# Nanobody substitutions against a PhiE125 gp8 family phage protein

An arginine on a strand of this PhiE125 gp8 family phage protein faces the nanobody, amid loops bearing further arginines and histidines. All structures and changes in binding described here come from computation, not measurement.

Target sequence: MTMFLVTPPALEPVTIADARAFLRISTESEDDILGRLITTARELVEAETGLALIDQTWRLRVDRWPRSGRLALFKYPIKAVTGVVAYRPDGAAISFLPDEFALHHDRRPQRLYMAQYPDASTFCGIEVDFIAGFGESGVEVPDTLKQAILTLTAHLYESRAGVNADAVQRSFPPIVNQMVDSWRRISL

Starting nanobody: QVQLVETGGGLVQPGGSLRLSCTASGFTFSDYDMNWVRQAPGKGLEWLSSIDDDGEYITYADSVKGRFTISRDNAKNTLYLQMNSLQPDDTAVYFCARLNENVVGDEYDYWGQGTQVTVSS

Structure prediction before any mutation:
């Protein structure tokens, strides 16, 4: 099974101006670098937590639907499932109607349910398209996650400037780990 | 320590009924999807039914649909299987299984020891 980003987020949870203020930078001369570091910090936080912060579109491809009728989606929060498409061996595609599937949203991971799911004897692949994110802008992103991104951006900025062996040895500064800890999926 | 204990198995005549129970401990039962699975003599495991954490989404294998009913009582940490119209082919060990929350599909991370159901005249 394969999951991949179809449409990336249109913007970042924090702005370059936010990063300048946090770092006490008074000029715009480093805006290109700051923007890149914000993107890096956001991607690291999303990878560590399994979250999608700003609305973005993903596709999950599986060979067969689970017999229980429930399929886990490992991005959070799921805003909407926009399509379920099954493929016959001859390449014909069948799209399912929105009332033929339901997102179970009580807990992580969220599960997509189909009572009449695509049968493995008839179909050779299924694609699920979904939107994940807290919303279209940073306003809807939890403040602790935005603060984690700013703190990690500052860490990356200071490490870039002053080459530091400690930056090679760590994924996150301890304070950033503390900020994201409640959002991590517990893996057993 | 997660524990699942099945009860209610036994000997029954063809056409009869049994109700199985599975009592859960060591985890928050109301947070997990639960399943019934059976193993007939000399056969592999056969999935029978799934119920989600609050009982809203239920599925059945074709072999038991219309005859078996899964339910749960989250206040009692108990999963149930009502089995009606039992036939000799239903003879098996019946297991309660907890869904593994860390995988895409259907895998189970904890199982009970099973309870024997025998359908015979």
């Amino acid at each position: 099974m394969t999951m991949f980003l179809v449409t990336p987020p249109a913007l970042e949870p924090v702005t370059i101006a936010d990063a300048r203020a946090f770092l006490r930078i008074s000029t715009e001369s480093e805006d290109d670098i700051l923007g890149r570091l914000i993107t890096t910090a956001r991607e690291l936080v999303e990878a560590e937590t399994g979250l999608a912060l700003i609305d973005q579109t993903w596709r999950l491809r599986v060979d067969r639907w689970p017999r229980s009728g429930r399929l886990a989606l490992f991005k959070y929060p799921i805003k909407a499932v926009t399509g379920v498409v099954a493929y016959r061996p001859d390449g014909a595609a069948i799209s399912f109607l929105p009332d033929e599937f339901a997102l179970h949203h009580d807990r992580r991971p969220q599960r997509l349910y189909m009572a009449q799911y695509p049968d493995a004897s008839t179909f050779c692949g299924i694609e699920v398209d979904f939107i994940a994110g807290f919303g279209e802008s940073g306003v809807e992103v939890p403040d602790t996650l935005k603060q984690a991104i700013l703190t990690l951006t500052a860490h990356l900025y200071e490490s870039r400037a002053g080459v530091n062996a400690d930056a090679v040895q760590r994924s996150f500064p301890p304070i950033v780990n503390q900020m994201v800890d409640s959002w991590r999926r517990i893996s057993l | 320590q997660v524990q699942l204990v099945e009860t209610g198995g036994g000997l029954v005549q063809p056409g009869g009924s049994l109700r199985l129970s599975c009592t859960a401990s060591g985890f928050t039962f109301s947070d997990y999807d639960m399943n019934w699975v059976r193993q007939a003599p000399g056969k592999g495991l056969e999935w029978l039914s799934s119920i989600d954490d609050d009982g809203e989404y239920i599925t059945y294998a074709d072999s038991v649909k219309g005859r078996f009913t899964i339910s749960r009582d989250n206040a009692k940490n108990t999963l149930y299987l009502q089995m009606n119209s039992l036939q000799p082919d239903d003879t098996a060990v019946y297991f309660c299984a907890r869904l593994n929350e860390n995988v895409v599909g259907d895998e189970y991370d904890y199982w009970g020891q099973g309870t024997q159901v025998t359908v015979s005249s």

Numbering runs sequentially along each chain and follows no antibody scheme. Each design makes one substitution in the reference, the best nanobody so far.

1. What follows from Y to M at position 57, where the CDR2 tyrosine lies against target A102, H104 and Y113? The substitution is predicted to be tolerated, with no real gain, and the reference stays. Methionine keeps the H104 and Y113 contacts and adds a backbone hydrogen bond to target R70, so the ring seems dispensable.

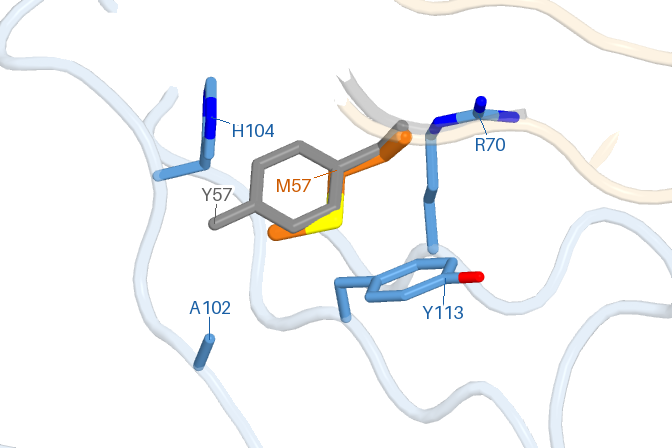
Y to M at position 57, with the old side chain gray, the new one orange, and target R70, A102, H104 and Y113 blue. Throughout, dashed lines are the polar contacts of just the one model drawn; a bond that most other predictions lack is treated as absent in the text.

2. Binder D31, in CDR1, hydrogen-bonds through its backbone to target R107. How does D to W at position 31 fare? It ranks about the same and is not kept. Tryptophan rests on target R107 and I186, perhaps just compensating for the lost bond.

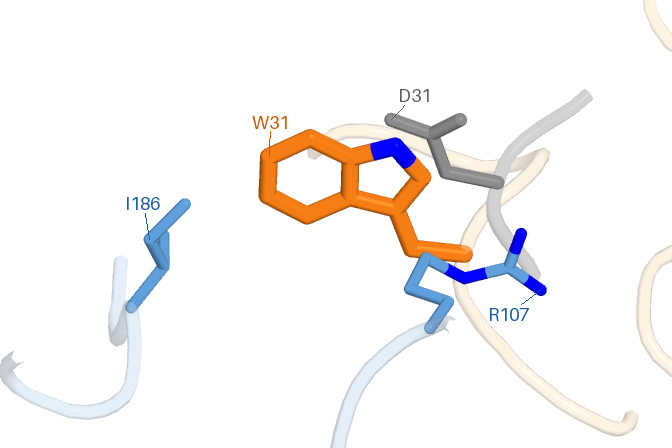
D to W at position 31, with target R107 and I186.

3. Binder L99, in CDR3, leans on target R111. What does L to E at position 99 do? The modelled interaction gets stronger, and this design becomes the reference. Glutamate only grazes target S68, R70 and R111, while binder E101 gains a backbone hydrogen bond to target R185. A negative charge probably suits these basic surroundings even without a salt bridge.

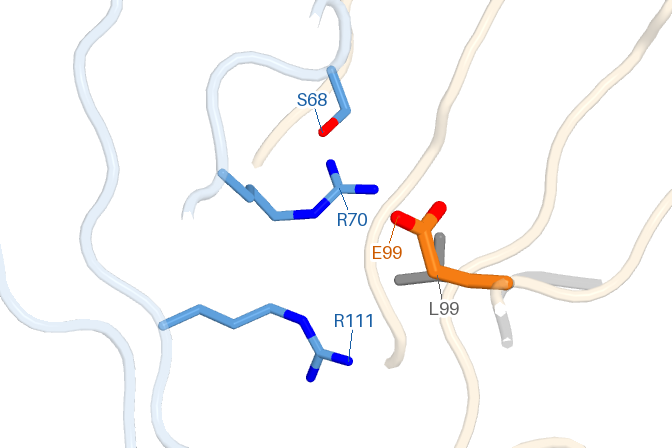
L to E at position 99, with target S68, R70 and R111.

4. Does Y to A at position 108 matter, when this CDR3 tyrosine only brushes target R67? The design ranks worse, so tyrosine stays. Alanine makes no steady target contact. The contacts explain little, though the ring may support the loop's shape.

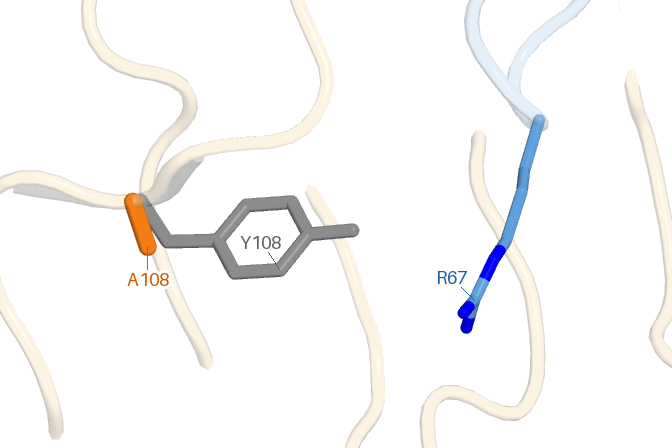
Y to A at position 108, with target R67.

5. Binder T59, in CDR2, touches target S68 and hydrogen-bonds to its backbone. What comes of T to Y at position 59? It is predicted to be damaging and is dropped. Tyrosine reaches target S68, G69, M114, A115 and Y117, bonding to the M114 backbone. However, the S68 bond disappears, as does the one from binder S50 to target R70, and these losses may outweigh the wider contact.

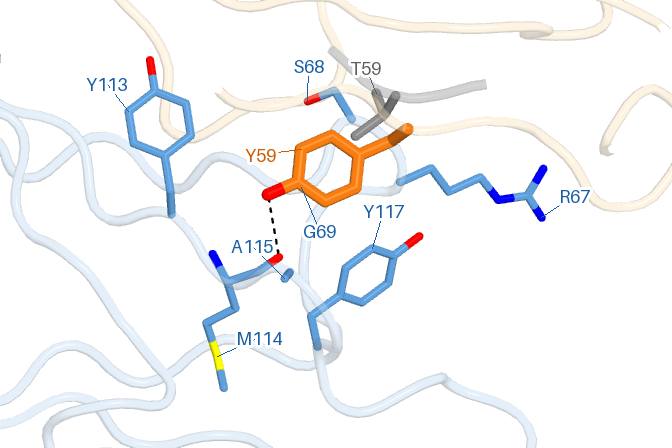
T to Y at position 59, with target S68, G69, M114, A115 and Y117.

6. Binder D52, in CDR2, contacts target R70 and H104, hydrogen-bonding to the histidine. How does D to N at position 52 compare? The modelled interaction is essentially unchanged, and the reference stands. Asparagine keeps the bond and the R70 contact, suggesting that the charge is unnecessary.

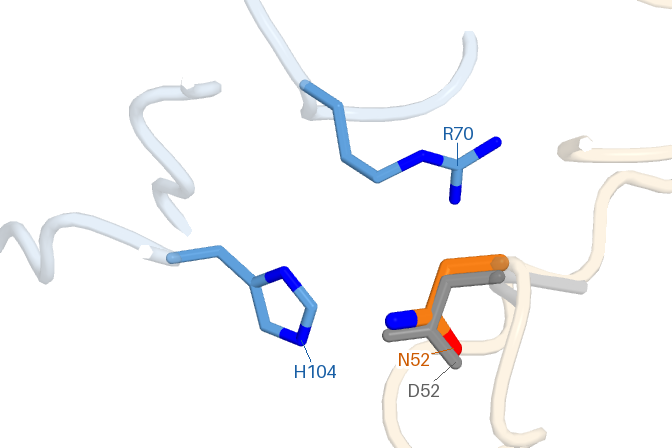
D to N at position 52, with target R70 and H104.

7. Binder D106, in CDR3, sits against target P66 and R67, forming a salt bridge with R67 and a hydrogen bond to its backbone. What happens with D to S at position 106? The design ranks far worse and is discarded. The nanobody shifts, leaving serine in faint contact with target R64. Short and neutral, serine probably cannot anchor the loop as aspartate does.

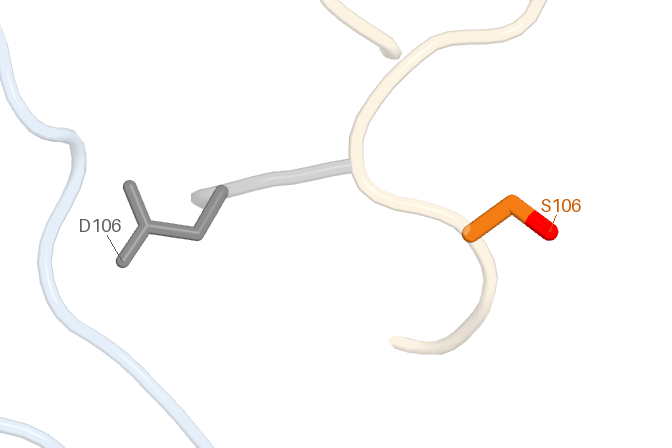
D to S at position 106, with the old binder overlaid on the new pose.

8. What about D to E at position 52, which lengthens the acid touching target R70 and H104? The modelled interaction gets weaker, so the reference is retained. Glutamate still bonds to H104 but leaves R70, and binder S50 loses its contacts with target S68 and R70. The extra length may disturb this closely fitted region.

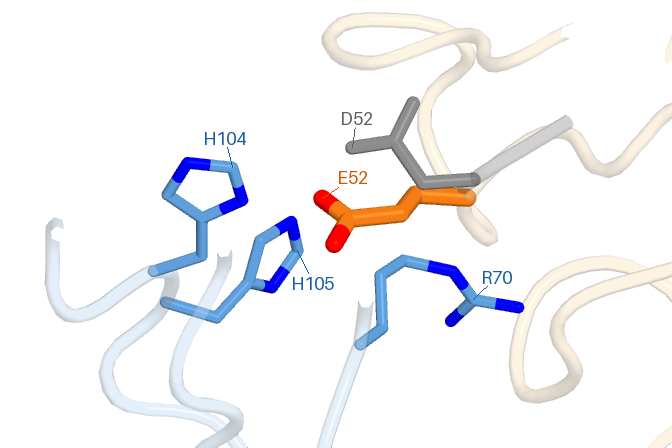
D to E at position 52, with target R70, H104 and H105.

9. Binder V104, in CDR3, nestles against target M1, L71 and F74 and pairs backbones with target A72. How does V to W at position 104 turn out? It is predicted to be tolerated, ranking about level, and is not adopted. Tryptophan preserves the backbone hydrogen bond and covers target M1, R64, P66 and L71. Binder E101 and N102 lose their bonds to target R185, possibly cancelling any benefit.

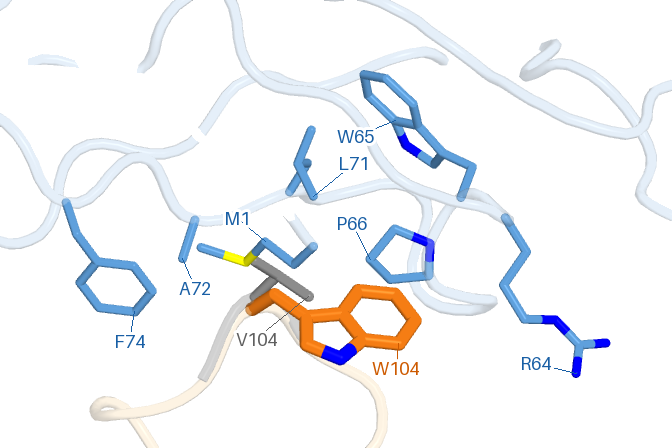
V to W at position 104, with target M1, R64, P66, L71, A72 and F74.

10. What is the effect of V to T at position 103, where the CDR3 valine skims target A72 and F74? It is predicted to be advantageous and joins E99 in the reference. The contacts stay equally faint and do not explain the gain. A similarly sized but more polar residue may suit a partly exposed spot.

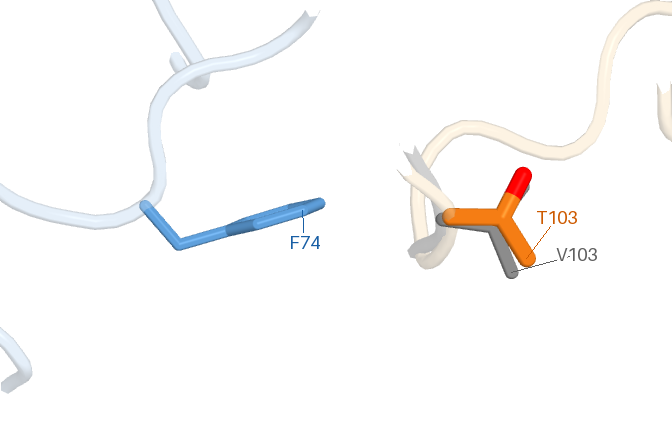
V to T at position 103, with target F74.

11. Binder G105, in CDR3, scarcely meets target P66. Where does G to A at position 105 rank? It ranks worse, and glycine remains. Alanine does settle against P66, but its methyl group may restrict a backbone shape that glycine adopts easily.

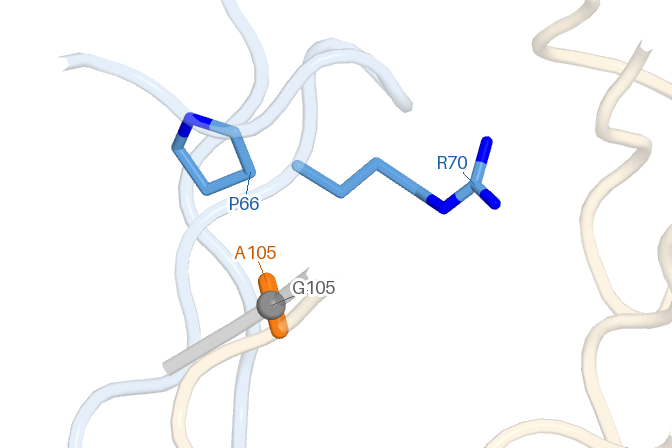
G to A at position 105, with target P66 and R70.

12. Binder D52 now lies against target R70 and H104 without a hydrogen bond. What does D to A at position 52 bring? The design ranks better and becomes the reference. Alanine retains the R70 contact, while binder D54 gains a hydrogen bond to target H104 and binder D53 meets target H105. Since asparagine changes little and glutamate ranks worse, small size probably helps by letting the neighbors settle.

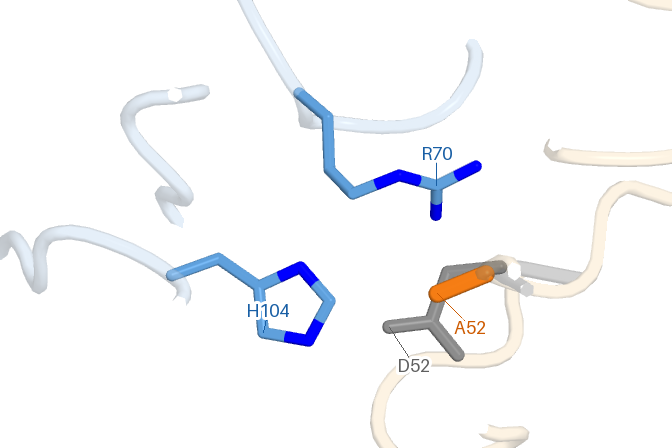
D to A at position 52, with target R70 and H104.

13. With binder A52 in place, how does G to A at position 105 fare, the glycine still just grazing target P66? The modelled interaction gets weaker, and the design is set aside. Alanine again presses on P66, while binder A52 loses its contact with target R70. The same result in both backgrounds suggests that this loop prefers glycine.

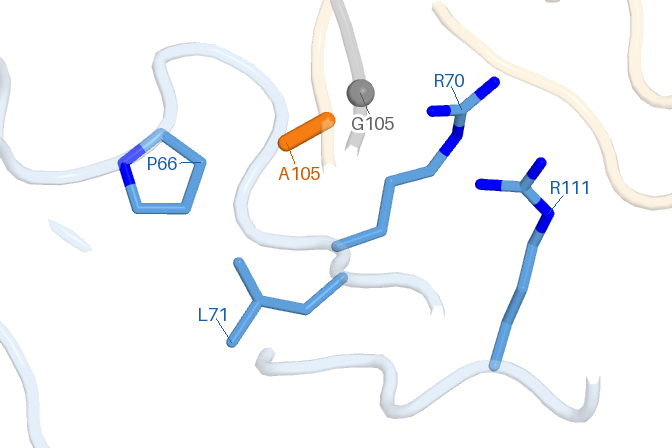
G to A at position 105, with target P66, R70, L71 and R111.

14. Binder T103 lightly touches target A72, F74 and R111. What results from T to W at position 103? It is predicted to be severely damaging and is rejected. The nanobody adopts a different pose, with tryptophan against target V62, P66 and L71 and its backbone bonded to that of target D63. The original arrangement probably lacks room for such bulk.

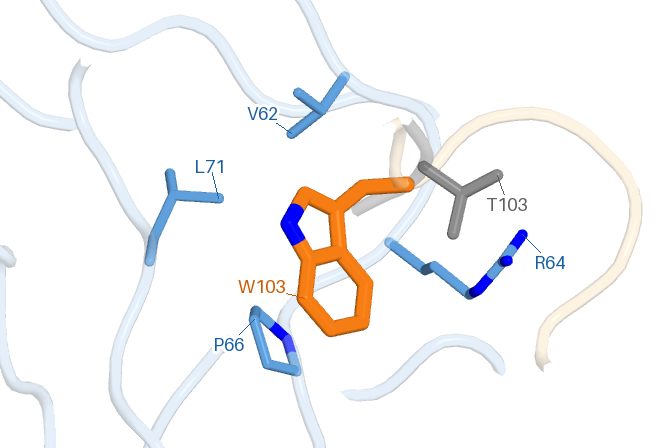
T to W at position 103, with target V62, R64, P66 and L71 and the old binder overlaid on the new pose.

15. Binder D33, in CDR1, forms salt bridges with target R70 and R111. How does D to Y at position 33 compare? The modelled interaction gets far weaker, so aspartate stays. Tyrosine contacts both arginines and hydrogen-bonds to target H104, and binder E99 gains a salt bridge to R70. Apparently none of this replaces an acid placed between the arginines.

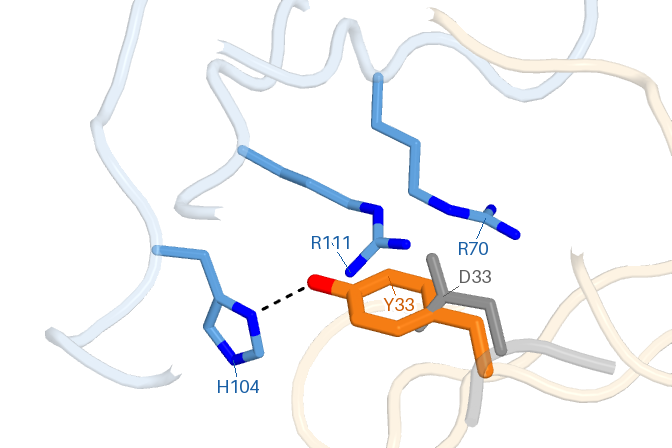
D to Y at position 33, with target R70, H104 and R111.

16. What does T to R at position 103 do to the spot bordering target A72, F74 and R111? This design ranks far worse, and threonine is kept. The pose changes, with arginine against target V62 and P66 and its backbone paired with that of target D63. The resemblance to tryptophan points to size, although positive charge near target R111 may add to the cost.

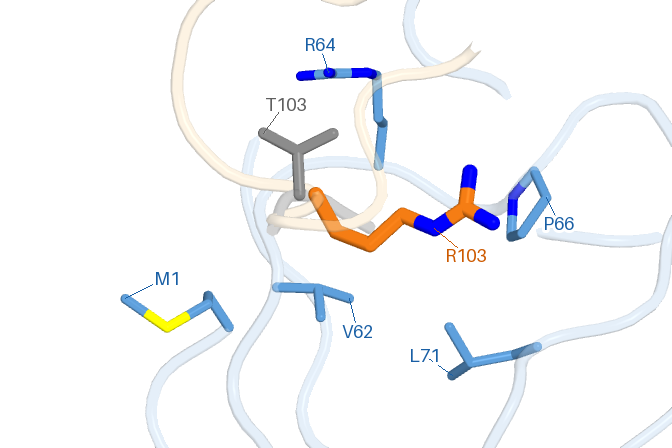
T to R at position 103, with target M1, V62, R64, P66 and L71 and the old binder overlaid on the new pose.

Design 12 is the best overall, combining L to E at position 99, V to T at position 103 and D to A at position 52. It ranks far better than the starting nanobody, and its interface is predicted with confidence.

Final nanobody: QVQLVETGGGLVQPGGSLRLSCTASGFTFSDYDMNWVRQAPGKGLEWLSSIADDGEYITYADSVKGRFTISRDNAKNTLYLQMNSLQPDDTAVYFCARENENTVGDEYDYWGQGTQVTVSS

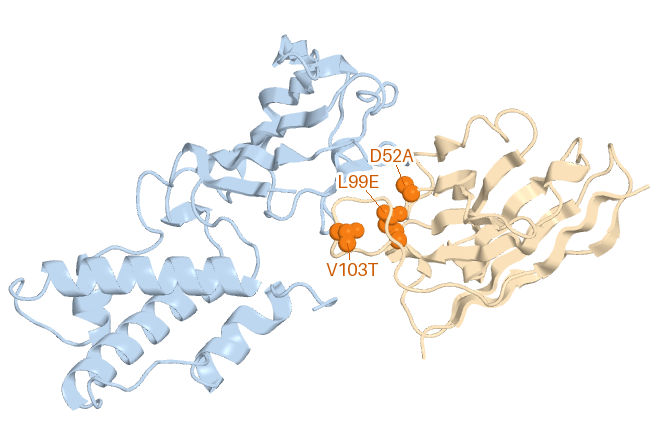
The final complex, with the target pale blue, the binder pale orange and the substituted side chains at positions 52, 99 and 103 as orange spheres.

The predictions favor a binder that meets this target's arginines with acids: D33 pairs with target R70 and R111, D106 with target R67, and D31 and D53 with target R107, while binder E99 adds charge nearby. Binder D33 and D106 appear especially important, whereas D31 is replaceable. Hydrogen bonds from binder S50, D54, T59 and N102 reach target R70, H104, S68 and R185, respectively. Hydrophobic side chains of more than one shape fit at binder position 57, against target H104 and Y113, and at binder position 104, against target M1 and L71.

Elsewhere on the binder, the predictions favor alanine at 52, threonine at 103, glycine at 105 and tyrosine at 108. They argue against removing the acids at 33 or 106, lengthening the side chain at 52, or adding bulk at 59, 103 or 105, even when the larger residue touches more of the target.